# Substitutions at a nanobody–acylphosphatase interface

The target is an acylphosphatase from Verrucomicrobiota, possibly one domain of the full protein. The binder is a 120-residue nanobody.

Target sequence: MTAKNVLYSGRVQGVGFRYSTKRIASGFDVTGWIKNLPDGRVELLAQALEADELEAFLEDIQQSSLSSHIRQREVNAIAAQPNLRGFSILRD

Starting nanobody sequence: QVQLQESGGGSVQAGGSLRLSCVASGSVSSISSTDWYRQAPGKQRELVAGILRDGDTVYGDFVKGRFTISRDNAKNTVYLQMDSLKPEDTAVYYCAAVVQRYRLGEPTYWGHGTQVTVSS

The site centres on a target helix carrying Y19, K22, R23 and I24, followed by G27 and F28, with acidic E53 and D60 on another helix. Numbering is sequential along each chain and follows no antibody scheme.

All structures and outcomes described here are model predictions, unverified by experiment. Each variant is built on and compared with the template, the best design so far.

## 1. S33->T, I51->K and R103->Q

In the starting binder, S33 of CDR1 rests against target R23, the backbone of I51 in CDR2 hydrogen-bonds to target Y19, and R103 of CDR3 forms a salt bridge with target E53. Put simply, these substitutions are predicted to make the binder stick far less tightly. No reliable pose emerges. Glutamine gives up the charge pairing, but its share of the loss cannot be separated.

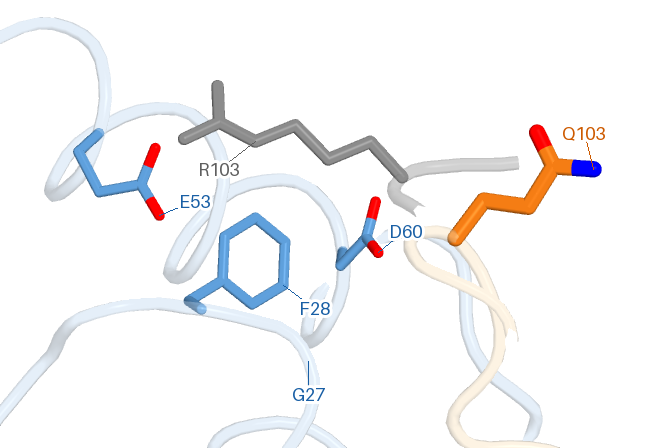
R103->Q near target G27, F28, E53 and D60, with the old side chain gray, the new one orange and target residues blue. Dashes in these pictures mark polar contacts in a single prediction; only those that persist from model to model count as bonds in the text.

## 2. S33->A, V58->A and E106->P

Binder S33 touches target R23, V58 in CDR2 leans on target Y19, and E106 in CDR3 pairs with target R23 while touching I24. Against the target, this form is predicted to perform much worse than the template. Its placement is uncertain, and lost packing, lost charge or a proline-constrained loop could each contribute.

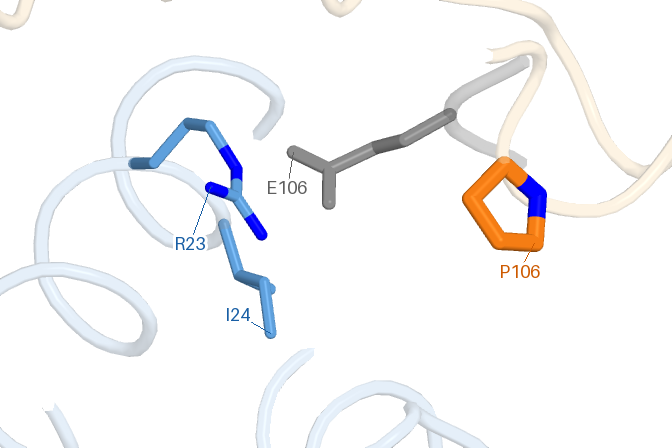
E106->P, laid onto the template's pose, near target R23 and I24.

## 3. V98->T

V98, in the binder's CDR3, lies against target R23. The V98->T variant is a weaker predicted binder than the template. Threonine keeps that contact and adds a hydrogen bond to R23, and new contacts appear with target G14, S26 and D60. However, binder E106 loses its salt bridge to R23 and binder Q100 leaves target G27. The hydroxyl may disturb a more valuable arrangement around the arginine.

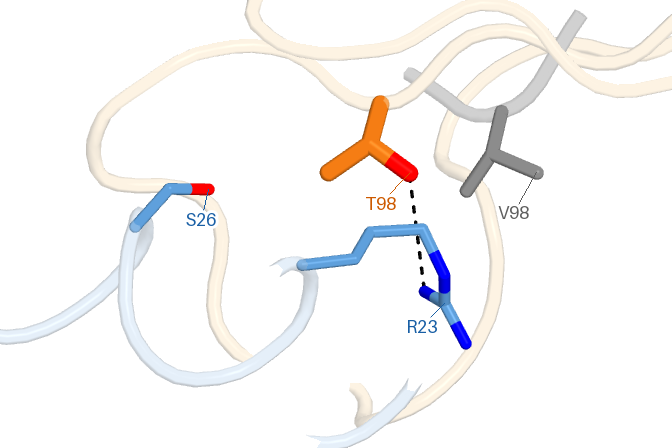
V98->T near target R23 and S26.

## 4. D56->R

Binder D56, in CDR2, forms a salt bridge with target K22. This substitution is expected to loosen binding greatly. The model finds no dependable pose, probably because arginine replaces an attraction to the lysine with repulsion.

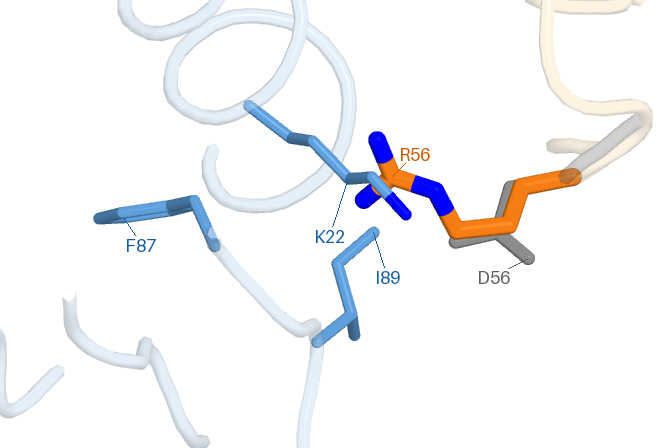
D56->R, laid onto the template's pose, near target K22, F87 and I89.

## 5. D35->Q

Binder D35, in CDR1, touches and hydrogen-bonds to target Y19 and forms a salt bridge with target R23. The D35->Q form performs far worse than the template in the model and cannot be placed with confidence. Glutamine can still hydrogen-bond, but it is longer and neutral, suggesting that aspartate's charge or short reach matters.

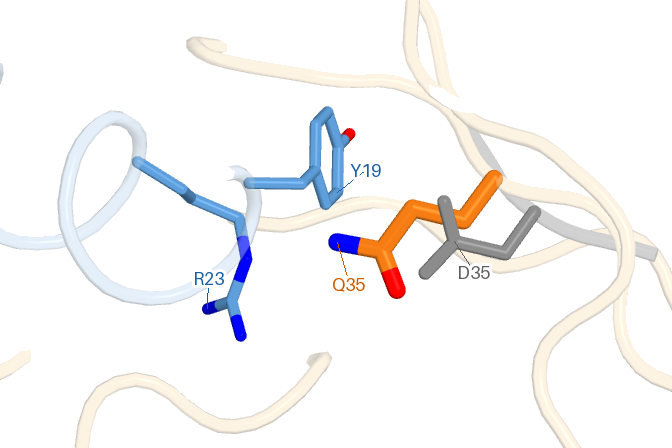
D35->Q near target Y19 and R23.

## 6. P107->R

P107, in the binder's CDR3, makes no lasting contact with the target. The P107->R variant is a stronger predicted binder and becomes the template. Arginine makes no lasting contact either, so the contacts do not explain the gain; altered loop flexibility or overall charge might.

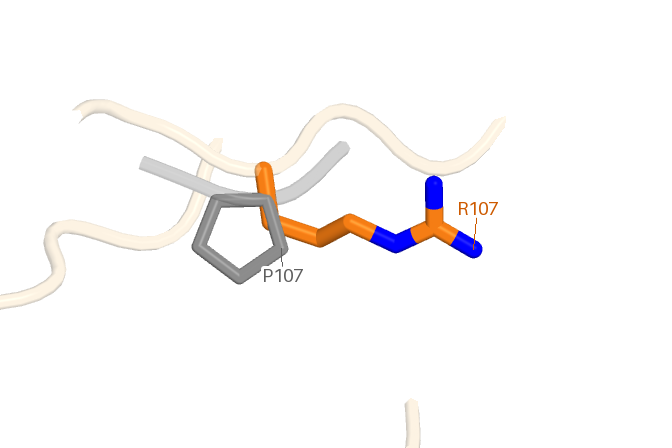
P107->R, with no target residue close enough to be drawn.

## 7. D35->Y

This substitution puts an aromatic ring where binder D35 links target Y19 and R23. Put simply, D35->Y is predicted to weaken binding severely. The pose is again unreliable. Tyrosine and glutamine are both larger than aspartate and uncharged, so the two results point to a need for a compact acid without separating size from charge.

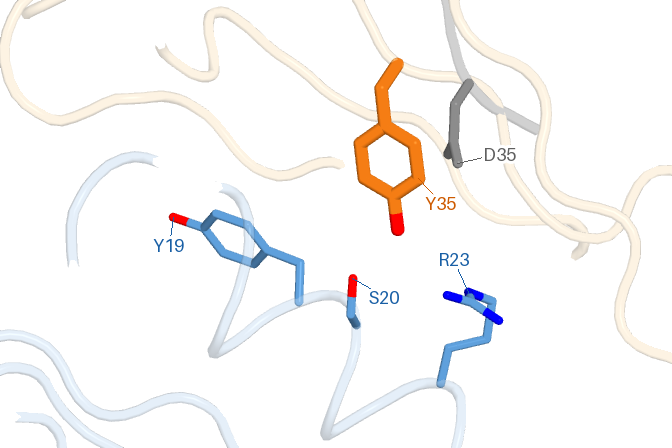
D35->Y near target Y19, S20 and R23.

## 8. S33->L

In the current template, binder S33 both touches target R23 and hydrogen-bonds to it. The S33->L form is computed to fare much worse against the target, with no convincing pose. Leucine lacks the hydroxyl and probably crowds the arginine.

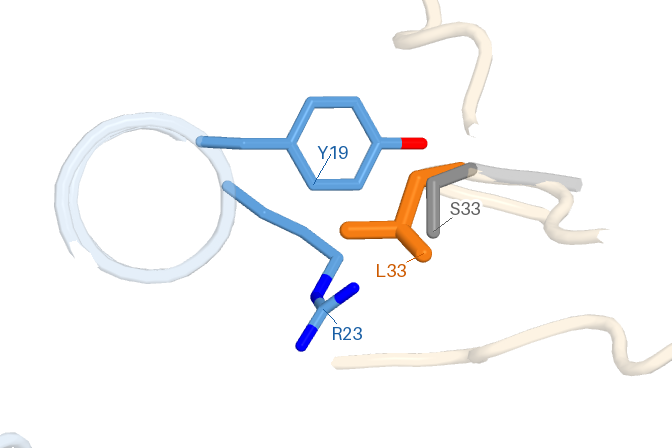
S33->L, laid onto the template's pose, near target Y19 and R23.

## 9. S32->A

Binder S32, also in CDR1, rests against target R23. The S32->A variant is predicted to bind more strongly and is carried forward as the template. Alanine keeps the same contact, so no new interaction accounts for the gain. Removing a hydroxyl that has no steady target partner may make this position cheaper to bury.

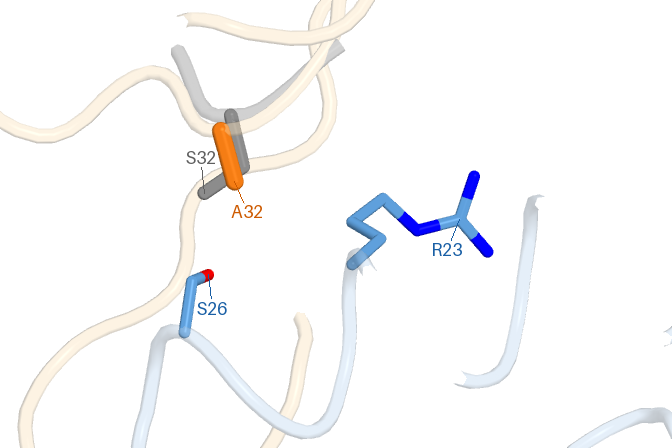
S32->A near target R23 and S26.

## 10. S33->W, L52->I and Y102->N

Binder S33 hydrogen-bonds to target R23, and L52 in CDR2 spans target Y19, K22 and R23. Y102 in CDR3 lies against target F28 and E53, hydrogen-bonding to the latter. Together, the substitutions are expected to make the binder stick far less tightly. No trustworthy pose results. Tryptophan's bulk, isoleucine's different branching and the loss of the tyrosine ring are all plausible causes.

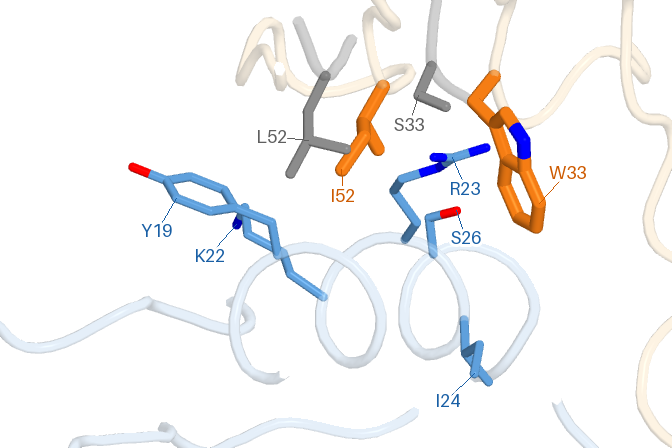
L52->I and S33->W near target Y19, K22, R23, I24 and S26.

## 11. A32->S, L52->Y and Y102->L

Binder A32 touches target R23, L52 covers target Y19, K22 and R23, and Y102 meets target F28 and E53. This form's predicted performance falls far below the template's, and its position on the target is unresolved. Serine at 32 was compatible with a pose earlier, so suspicion falls mainly on the added bulk at 52 or the lost ring and hydroxyl at 102.

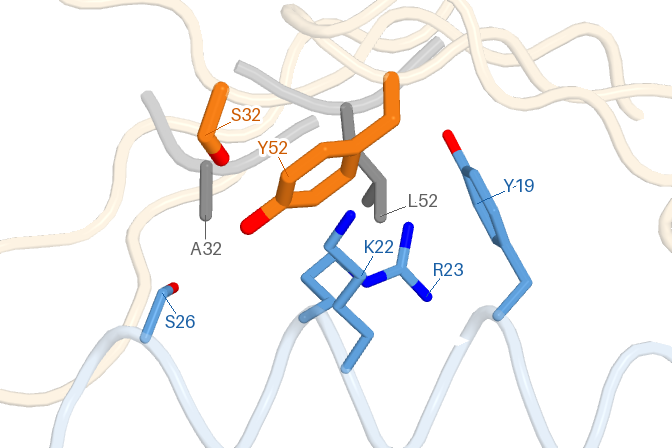
L52->Y and A32->S near target Y19, K22, R23 and S26.

## 12. V99->I, Q100->K and L104->K

All three positions lie in the binder's CDR3. Q100 hydrogen-bonds to the backbone of target R23 and I24 and touches G27, whereas V99 and L104 have no persistent target contact. The variant is a stronger binder in the model and becomes the template.

K100 gives up the backbone hydrogen bonds, but lies along target I24 and G27 and forms a salt bridge with D60. K104 only grazes target D60, and I99 makes no steady contact. Binder R103 and E106 also gain packing against target E53 and I24, respectively. Positive charge near the acidic helix is a plausible explanation, although no substitution is tested alone.

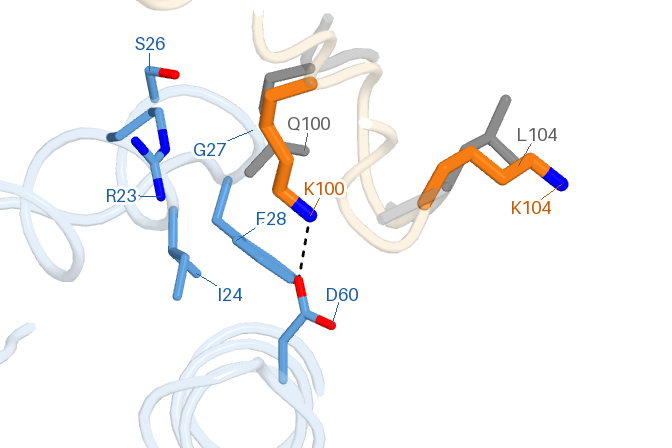
Q100->K and L104->K near target R23, I24, G27 and D60.

## 13. V58->Y

Binder V58 leans on target Y19. With V58->Y, the binder is predicted to stick about as tightly as before, and the template is retained. Tyrosine still touches Y19 and reaches target G16, hydrogen-bonding to its backbone. Meanwhile, binder S33 loses its packing against Y19 and binder E106 its packing against target R23, so gains and losses may cancel.

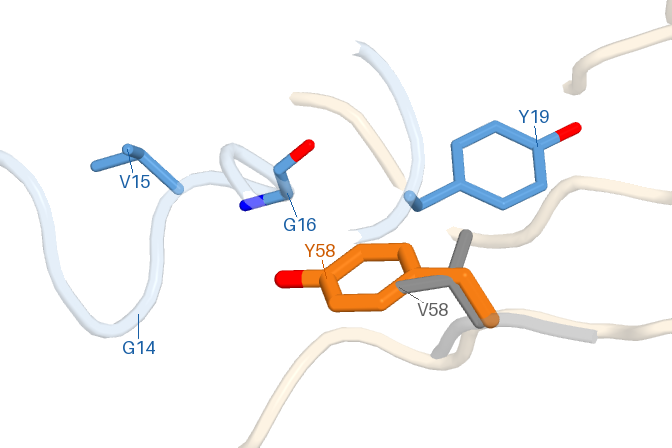
V58->Y near target G14, V15, G16 and Y19.

## 14. S33->M, T57->D and Y102->L

Binder S33 now touches target Y19 as well as hydrogen-bonding to R23. T57 in CDR2 only brushes target Y19 and R91, and Y102 engages target F28 and E53. This form is expected to perform far worse than the template, and no firm pose is found. Hydrogen-bonding groups vanish at both 33 and 102, but neither change can be singled out from the three.

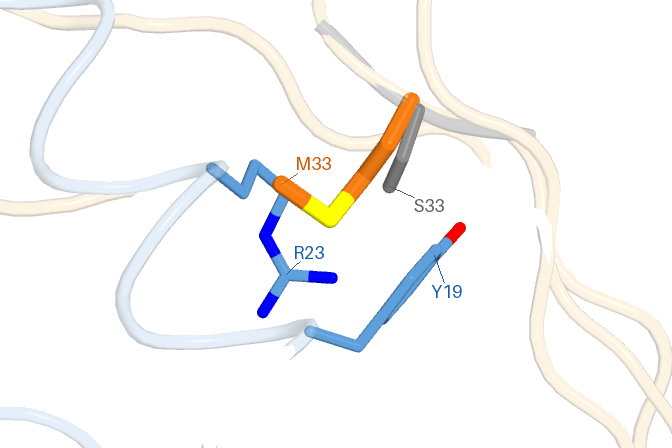
S33->M, laid onto the template's pose, near target Y19 and R23.

## 15. A32->V, L52->Y and R103->T

Binder A32 and L52 both touch target R23, with L52 also covering Y19 and K22. Binder R103 now forms salt bridges with target D52 and E53, rests on F28 and A56, and shares a backbone hydrogen bond with G27. The variant is a much weaker predicted binder, without a dependable pose. Threonine cannot replace arginine's charge or reach, and the larger residues at 32 and 52 may crowd the helix.

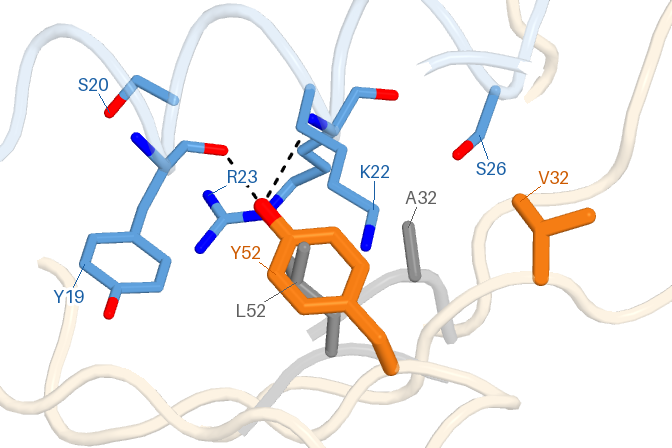
L52->Y and A32->V near target Y19, K22, R23 and S26.

## 16. L52->F

Binder L52 sits against target Y19, K22 and R23. Put simply, L52->F is predicted to make binding much weaker. Phenylalanine keeps all three contacts, and binder K100 gains one with target S26. However, binder A32 loses target R23, while S33 loses both its hydrogen bond to R23 and its contact with Y19. The ring probably pushes CDR1 away from the helix.

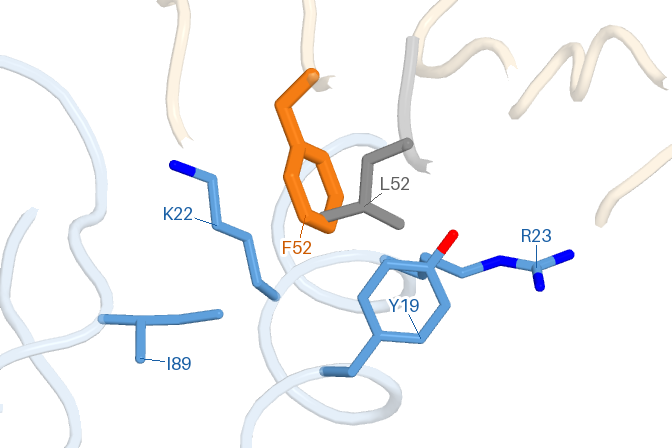
L52->F near target Y19, K22, R23 and I89.

## What the target asks of a binder

The best design is variant 12, which carries S32->A, V99->I, Q100->K, L104->K and P107->R. Its modelled interface is confident, and it is predicted to bind far better than the starting nanobody.

Final sequence: QVQLQESGGGSVQAGGSLRLSCVASGSVSSIASTDWYRQAPGKQRELVAGILRDGDTVYGDFVKGRFTISRDNAKNTVYLQMDSLKPEDTAVYYCAAVIKRYRKGERTYWGHGTQVTVSS

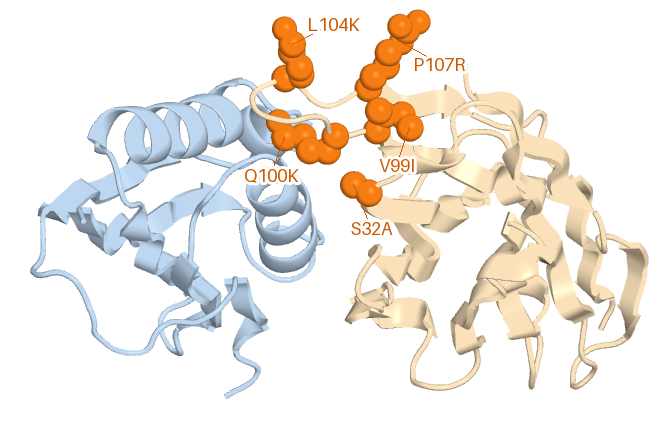
The final complex, with the target pale blue, the binder pale orange and side chains that differ from the start as orange spheres.

The predictions favor a close fit around target Y19, K22 and R23, with acids facing the basic residues: binder D35 and E106 at R23, and D54 and D56 at K22. The binder's packing there is best served by alanine at 32, serine at 33, leucine at 52 and valine at 98. Position 58 is more permissive, accepting valine or tyrosine.

Toward target F28 and the acidic helix, the predictions favor long basic side chains at binder 100 and 103 and tyrosine at 102, although these positions are only changed in combination. Arginine is preferred to proline at 107 despite making no steady contact.

The changes to avoid are added bulk at 33 or 52, a larger neutral residue at 35, a positive charge at 56 and threonine at 98. In these models, a new hydrogen bond or a larger side chain brings no benefit when it costs existing contacts around target R23.